# Shaping a minibinder for a Pasteurellaceae HTH-like domain

The starting design is a 79-residue minibinder with four helices, set against a mostly helical face of its target, an HTH-like domain-containing protein from Pasteurellaceae. Every structure and binding verdict here comes from computation, and none has been measured in an experiment.

The target sequence, which may be a single domain of the protein: MDNELFKEMKEAIDIASQKHSKKTEVHYQILKNAQKLEGISSEDFCKRLGLSKGYNIEFKNMMRLAKRIENQL

The starting binder: MTREEFRSQFAARLRYYKRNGLAGRSRRALAAAFELFVSVPEPGESPELARFRRKAKRLFERERARGDLARFMAEVLDA

Backbone model:
């Protein structure tokens, strides 16, 4: 597990939270890092970033989008 | 356009997605994040990330050109 990745993601999310754009930033961070997040559970993702369990669905949705992107020609 | 400049248009884009049938704040946030990702390359992105972003951009633009972006986002979330 890349602790530096999660540190960087958490920093970006915390900044976005101060600007009232937390939800969008969480989605962006998952999409940007999807290849490195493969195999990580939504629960572990939320735990590592201090996110409420409501973000489990956001993680699952964005990883599904990432799969659709990888399947593009 | 910079990532911060894109974020300044965020409220307008969320209103657009709401008018175009994306119910729920999470779905609209997903759509906005997808648009940000395809619109603004990461500084120093790896070749692997660049390929992934280019694939993402092709998908996003295809669905936008069809006028179907809101429907496509709903399909991603319903799968």
């Amino acid at each position: 597990m890349d602790n530096e990745l999660f540190k960087e993601m958490k920093e970006a999310i915390d900044i976005a939270s101060q600007k009232h754009s937390k939800k969008t930033e969480v989605h962006y961070q998952i999409l940007k890092n999807a290849q490195k997040l493969e195999g990580i559970s939504s629960e572990d993702f939320c735990k590592r970033l201090g996110l409420s369990k409501g973000y489990n669905i956001e993680f699952k949705n964005m990883m599904r989008l990432a799969k659709r992107i990888e399947n593009q020609l | 356009m910079t990532r911060e400049e894109f974020r300044s248009q965020f409220a307008a884009r969320l209103r657009y997605y709401k008018r175009n049938g994306l119910a729920g704040r999470s779905r609209r946030a997903l759509a906005a994040a997808f648009e940000l990702f395809v619109s603004v390359p990461e500084p120093g992105e790896s070749p692997e990330l660049a390929r992934f972003r280019r694939k993402a951009k092709r998908l996003f633009e295809r669905e936008r050109a069809r006028g179907d972006l809101a429907r496509f986002m709903a399909e991603v979330l319903d799968a």

Binder helix 2 runs along the target, placing A29, L30, A33, L36 and F37 against a surface that includes target T24, H27 and Y28. In the following loop, binder E42 hydrogen-bonds to target Y28 and forms a salt bridge with target K32.

Helix 3 rests F52 among target L31, A66, I69 and E70, while binder K55, R58 and R62 hydrogen-bond to the target's C-terminal end. Helix 4 covers target N61, R64 and L65, and helix 1 reaches target T24 through F10. Each design below is made from, and compared with, the best one so far, called the baseline.

## Design 1: F10Y/K55E

F10Y adds a hydroxyl to the helix 1 ring that touches target T24. K55E reverses the charge of a helix 3 lysine that hydrogen-bonds to the backbone of target E70 and leans on target Q72.

In the prediction, this pair seems to hurt binding badly, and the baseline stays. No reliable pose emerges. Glutamate cannot replace lysine as a hydrogen-bond donor and may be repelled by target E70, though F10Y could also contribute.

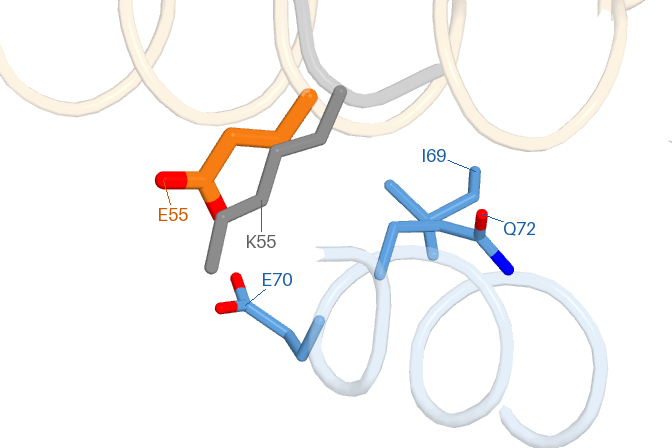
K55E overlaid on the baseline pose near target I69, E70 and Q72, with the old side chain gray, the new one orange and target residues blue. Here and below, any dashes link polar atoms that lie close in one sampled model; some don't hold up in repeat predictions, and the text doesn't count them.

## Design 2: R25D/F34Y/L59Y

On helix 2, R25 lies against target K23 and F34 against target L65. On helix 3, L59 touches target I69 and Q72.

This design is flagged as probably far looser than the baseline in the model, and is dropped. Its placement is uncertain. The tyrosines may force polar groups into greasy contacts, but their effects cannot be separated from the charge reversal.

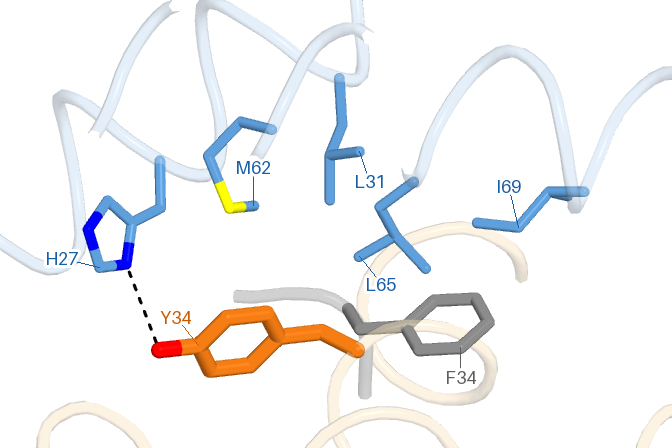
F34Y among target H27, L31, M62, L65 and I69.

## Design 3: A29Y/F52Y

Little A29 on helix 2 fits against target K23, T24 and H27, while F52 on helix 3 contacts target L31, A66, I69 and E70.

What the two tyrosines do to predicted binding is reduce it sharply, so neither is kept. The complex has no dependable arrangement. Crowding is a plausible cause, especially where a whole ring replaces alanine's methyl group.

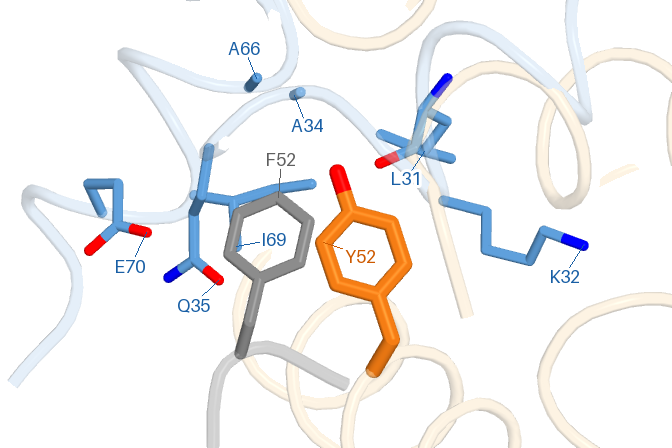
F52Y overlaid on the baseline pose, with target L31, A66, I69 and E70 among its neighbors.

## Design 4: E48H/R62E

Both mutations are on helix 3, where E48 only grazes target Q35 and R62 hydrogen-bonds to target Q72.

The computed verdict is that they seem very harmful to binding, and the baseline holds. No trustworthy pose is found. Replacing arginine with a shorter, acidic side chain may sacrifice the bond to target Q72, while the histidine's share is unknown.

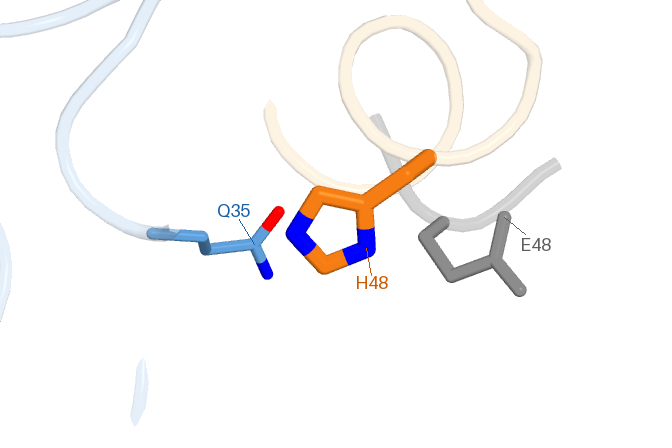
E48H overlaid on the baseline pose beside target Q35.

## Design 5: F10Y/L36E/K55E

The mutations at F10, beside target T24, and K55, beside target E70 and Q72, return. With them comes a glutamate in place of L36, which rests on target Y28 from helix 2.

The trio is predicted to be much looser than the baseline and is discarded. The model cannot place it with confidence. L36E evidently offers no rescue, and a carboxylate is probably a poor substitute for leucine against an aromatic ring.

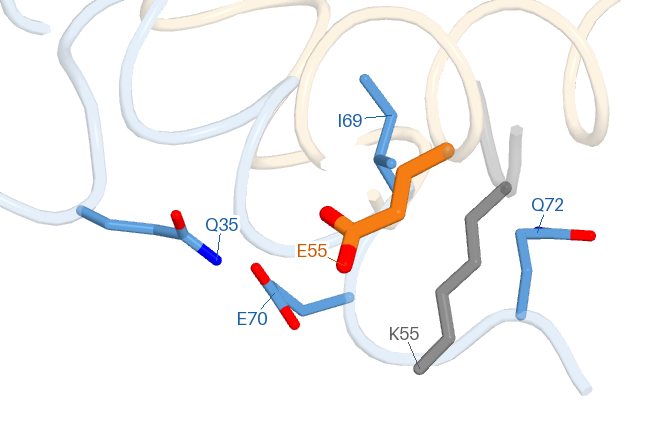
K55E overlaid on the baseline pose near target Q35, I69, E70 and Q72.

## Design 6: F52L/E75L

F52L shrinks the helix 3 side chain that spans target L31, A66, I69 and E70. E75L removes a helix 4 charge that just brushes target R68.

The effect on modelled binding is a steep drop, leaving the baseline in place. There is no convincing pose to inspect, but leucine may cover too little of the patch that phenylalanine fills. Losing an acid near target R68 could add to the cost.

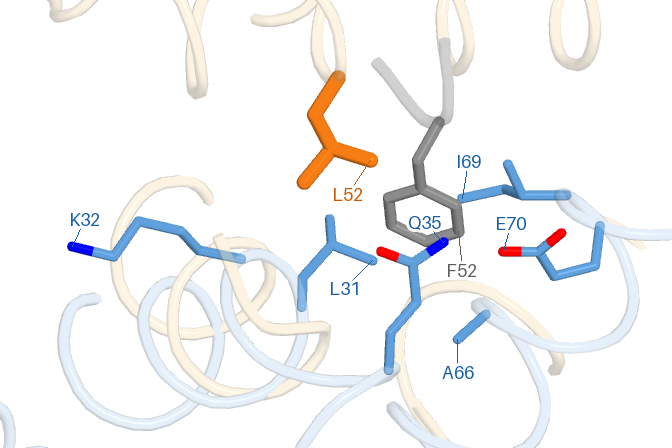
F52L overlaid on the baseline pose amid target L31, K32, Q35, A66, I69 and E70.

## Design 7: K55M/E75Q

Two charged residues become neutral ones of similar length: K55, which bonds to the backbone of target E70, and E75, at the fringe of target R68.

These mutations seem to damage predicted binding severely and are not retained. The docking is unresolved. Methionine has no amine to offer the target backbone, which suggests that length alone is insufficient at position 55, although E75Q clouds that reading.

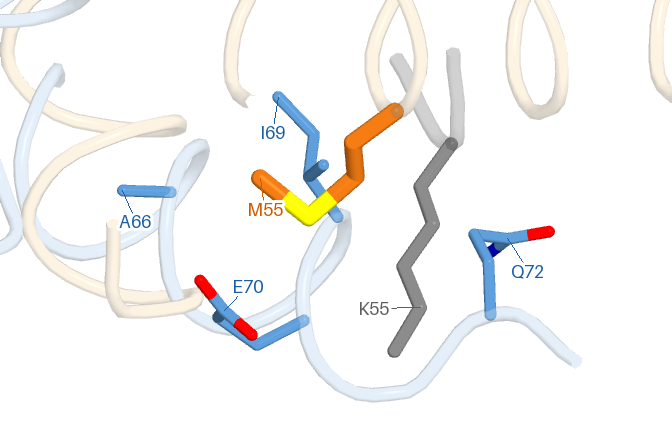
K55M overlaid on the baseline pose near target A66, I69, E70 and Q72.

## Design 8: L30I/L49K/K55Q

L30 on helix 2 nestles against target H27 and M62. On helix 3, L49 touches target K32, and K55 meets target E70 and Q72.

The calculation marks this combination as probably far weaker than the baseline, which stands. No clear pose results, and each mutation is suspect. Isoleucine branches close to the backbone, the new lysine may face target K32, and glutamine gives up the charge at position 55.

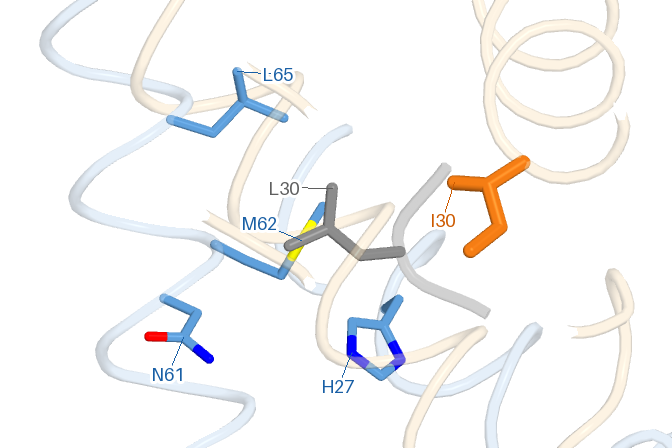
L30I overlaid on the baseline pose among target H27, N61, M62 and L65.

## Design 9: F37Y/E42M

F37 on helix 2 lies against target Y28, L31 and K32. Loop residue E42 works the same patch, with a hydrogen bond to target Y28 and a salt bridge to target K32.

What this variant is expected to do is weaken binding greatly, so it is set aside. Its pose is unreliable. Methionine cannot reproduce glutamate's polar interactions, a likely cost whatever the added hydroxyl does.

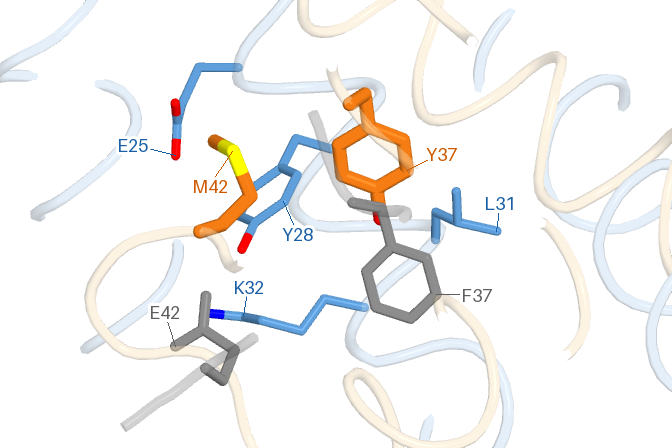
F37Y and E42M overlaid on the baseline pose near target E25, Y28, L31 and K32.

## Design 10: R25W/F34V

On helix 2, a bulky tryptophan replaces R25, which touches target K23, and a small valine replaces F34, which touches target L65.

The pair seems to hurt computed binding a great deal and is dropped. W25 makes no lasting target contact, and V34 meets target L31 instead of L65. Farther away, binder R58 loses its hydrogen bond to the backbone of target L73. Thinner packing along helix 2 may unsettle the wider interface.

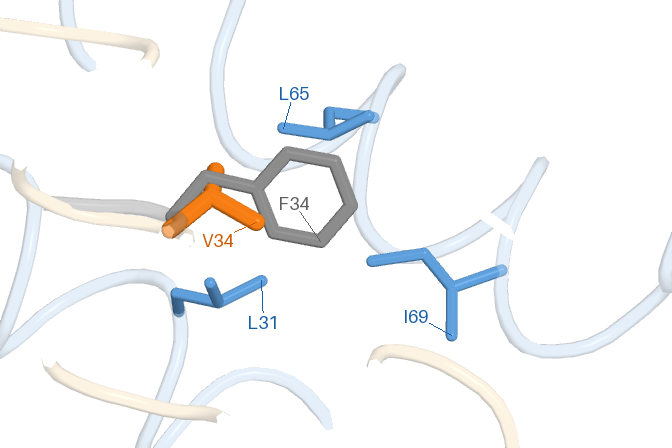
F34V with target L31, L65 and I69.

## Design 11: R7K/L36M/L77E

R7 on helix 1 has no consistent target partner in the baseline. L36 on helix 2 rests on target Y28, and L77 on helix 4 rests on target N61.

The prediction flags this design as much looser, so the baseline is unchanged. Without a credible pose, contacts cannot explain why. L77E is the largest chemical change, putting a charge where leucine had packed, but it is not tested alone.

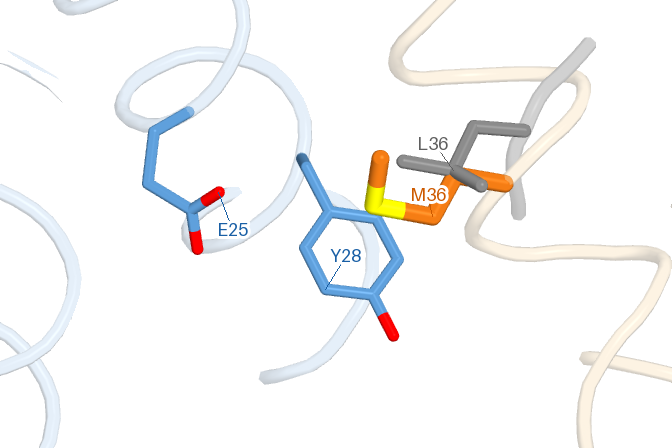
L36M beside target E25 and Y28.

## Design 12: F37H/E42Y

Histidine replaces F37 against target Y28, L31 and K32, and tyrosine replaces the loop glutamate that bonds to target Y28 and K32.

Together they cut predicted binding heavily, and neither carries forward. The binder finds no well-defined position. This patch probably prefers its original partners, since histidine is smaller and more polar than phenylalanine and tyrosine cannot supply the salt bridge.

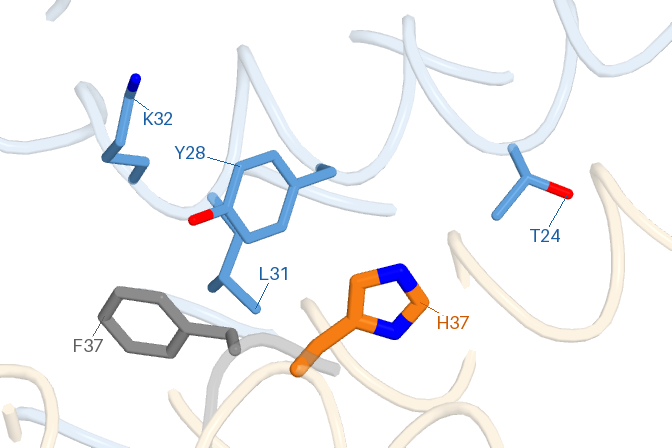
F37H overlaid on the baseline pose near target T24, Y28, L31 and K32.

## Design 13: A29Y/L49R

A29, close against target K23, T24 and H27, again becomes tyrosine. This time its companion is an arginine at L49, the helix 3 neighbor of target K32.

Modelled binding seems to suffer greatly, and the baseline remains. No pose is trustworthy. A second poor result with A29Y strengthens the suspicion that space is tight there, though arginine could also be repelled by target K32.

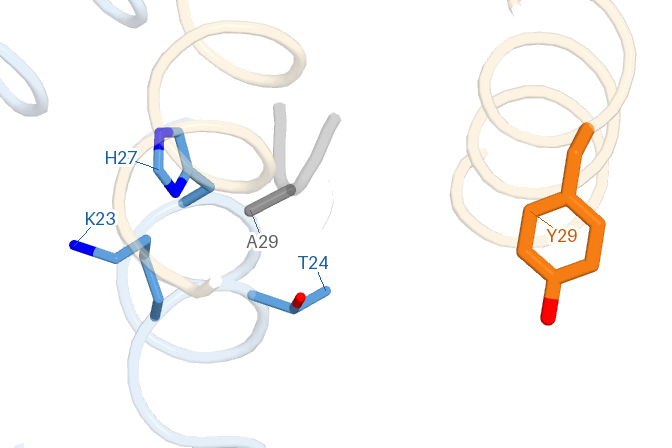
A29Y overlaid on the baseline pose against target K23, T24 and H27.

## Design 14: A32T/E48Y/L77M

A32 on helix 2 scarcely reaches target T24, and E48 on helix 3 only skims target Q35. L77 on helix 4 sits against target N61.

This design is flagged as probably tighter in the prediction, and it becomes the baseline. T32 now packs against target T24, Y48 contacts target Q35 and hydrogen-bonds to target E70, and M77 keeps the contact with target N61. Elsewhere, binder F10 gains target S21 and binder A79 gains target R64, while L49 leaves target K32. Filling out marginal contacts may explain the gain, though no single mutation can claim it.

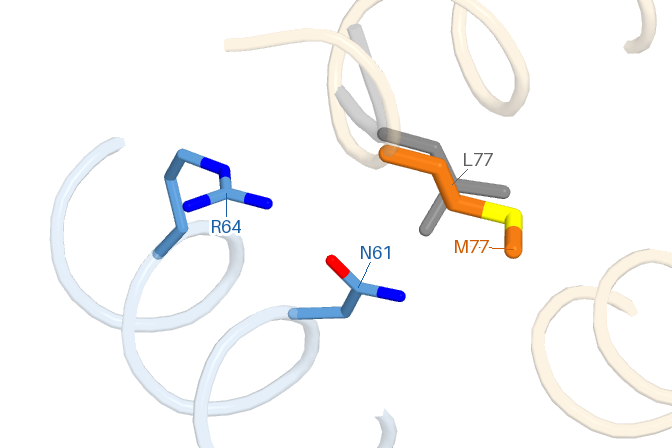
L77M beside target N61 and R64.

## Design 15: L30M/E75D

L30, against target H27 and M62, becomes an unbranched methionine. E75 on helix 4, which has no stable target contact in this baseline, shortens to aspartate.

What the pair does to predicted binding is improve it, and both mutations join the baseline. M30 keeps leucine's partners and adds target N61, while D75 forms a salt bridge with target R68. Methionine's flexibility and a better-placed carboxylate may both help.

The surroundings adjust too. Binder V76 packs against target R64 and R68 but loses its backbone hydrogen bond to the former, and binder F72 and A79 lose touch with target R68 and R64, respectively.

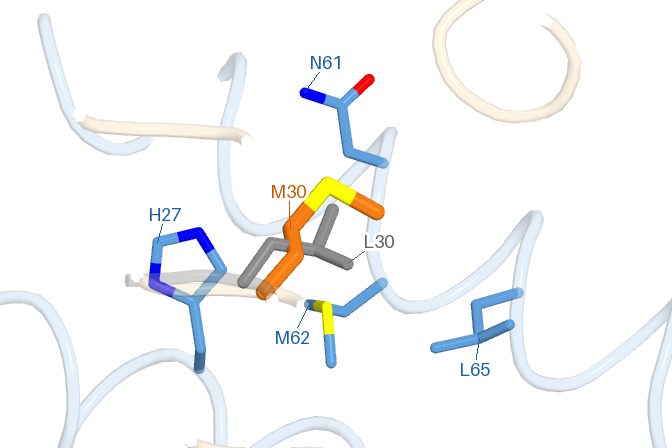
L30M among target H27, N61, M62 and L65.

## Design 16: A29S/Y48E

A29S adds a hydroxyl to the helix 2 alanine now touching target K23 and H27. Y48E restores the original glutamate, removing the tyrosine that contacts target Q35 and bonds to target E70.

In the model, this seems to help binding, making it the new baseline. S29 stays against target K23 and hydrogen-bonds to target T24, while E48 hardly meets target Q35. Along helix 2, S26 gains a hydrogen bond to target K23, M30 gains a backbone hydrogen bond to target H27, and F34 reaches target L31.

A small polar residue may seat this helix better, although the two mutations are not tested separately. Tyrosine at position 48 appears dispensable.

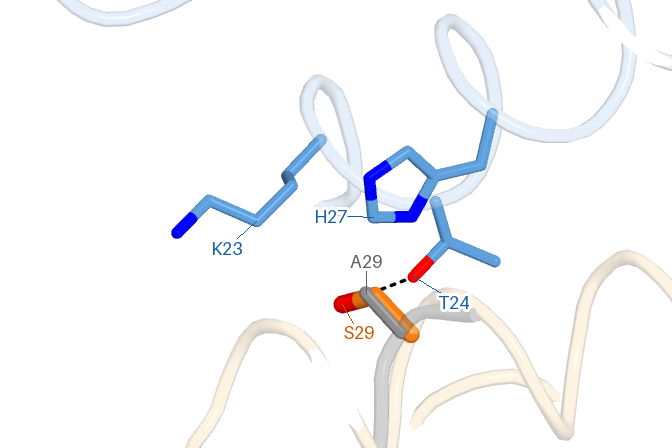
A29S with target K23, T24 and H27.

## Design 17: R58V/F72W

R58 on helix 3 hydrogen-bonds to the backbone of target L73. F72 on helix 4 lies against target L65 and R68.

The variant is computed to be probably looser than the baseline and is not kept. V58 loses the hydrogen bond and only grazes target Q72, W72 has the same partners as phenylalanine, and binder L59 slips off target R68. The larger ring apparently does not make up for the missing arginine.

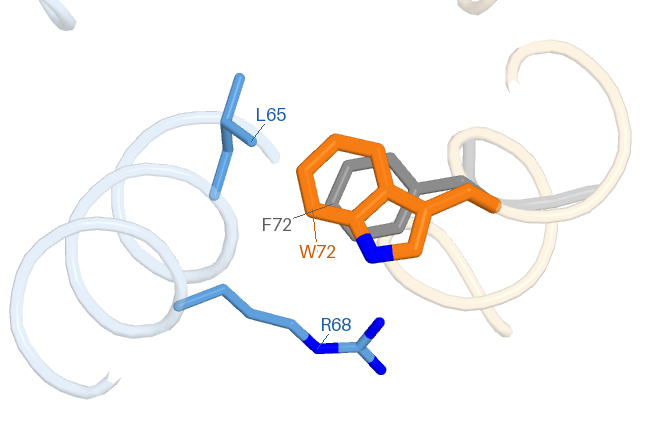
F72W against target L65 and R68.

## Design 18: M30I/K55E/R58E

Isoleucine replaces M30, which contacts target H27, N61 and M62. Glutamates replace K55 and R58, which bond to the backbone at target E70 and L73, respectively.

The expected effect on binding is a large reduction, and the baseline stands. No reliable pose remains. Two acids near target E70 and the chain's end may turn attraction into repulsion, and isoleucine's branching may fit poorly at position 30.

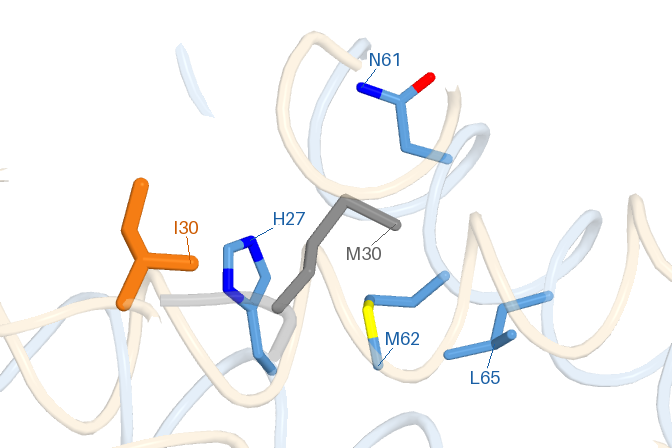
M30I overlaid on the baseline pose among target H27, N61, M62 and L65.

## The resulting binder

Design 16 is the best overall, with far better predicted binding than the start and a confidently modelled interface. It carries A29S/L30M/A32T/E75D/L77M.

Its sequence: MTREEFRSQFAARLRYYKRNGLAGRSRRSMATAFELFVSVPEPGESPELARFRRKAKRLFERERARGDLARFMADVMDA

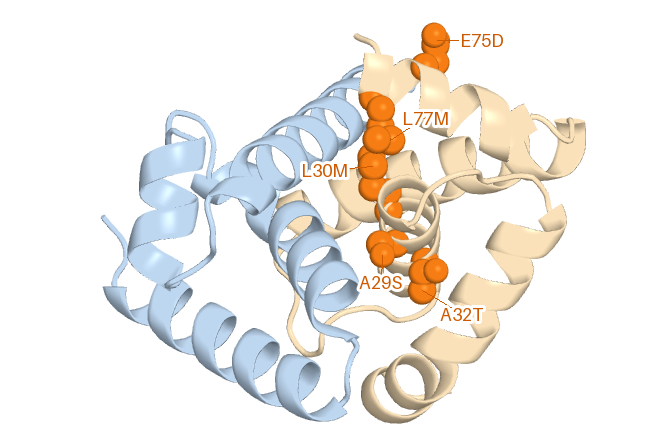
The whole final complex, with the target pale blue, the binder pale orange and the side chains that differ from the start as orange spheres.

## What this target wants

The predictions favor a hydrophobic center, with binder F34, F37 and F52 gathered around target L31 and extending to target Y28, L65 and I69. Every design that alters one of these phenylalanines fares much worse. Because mutations always come in groups, however, preferences at individual positions remain inferences.

Around that center, the favored binder has a small residue at 29, such as a serine that can bond to target T24, with threonine nearby at 32. Flexible methionines at 30 and 77 meet target N61. Acidic E42 and D75 pair with target K32 and R68, while long, basic K55, R58 and R62 offer hydrogen bonds to the target's C-terminal end. Position 48 accommodates either glutamate or tyrosine.

The predictions argue against a bulky ring at 29, isoleucine at 30, smaller or more polar replacements for the central phenylalanines, and removing the acids at 42 and 75. They also consistently disfavor designs that strip positive charge from the stretch of helix 3 facing the target's tail.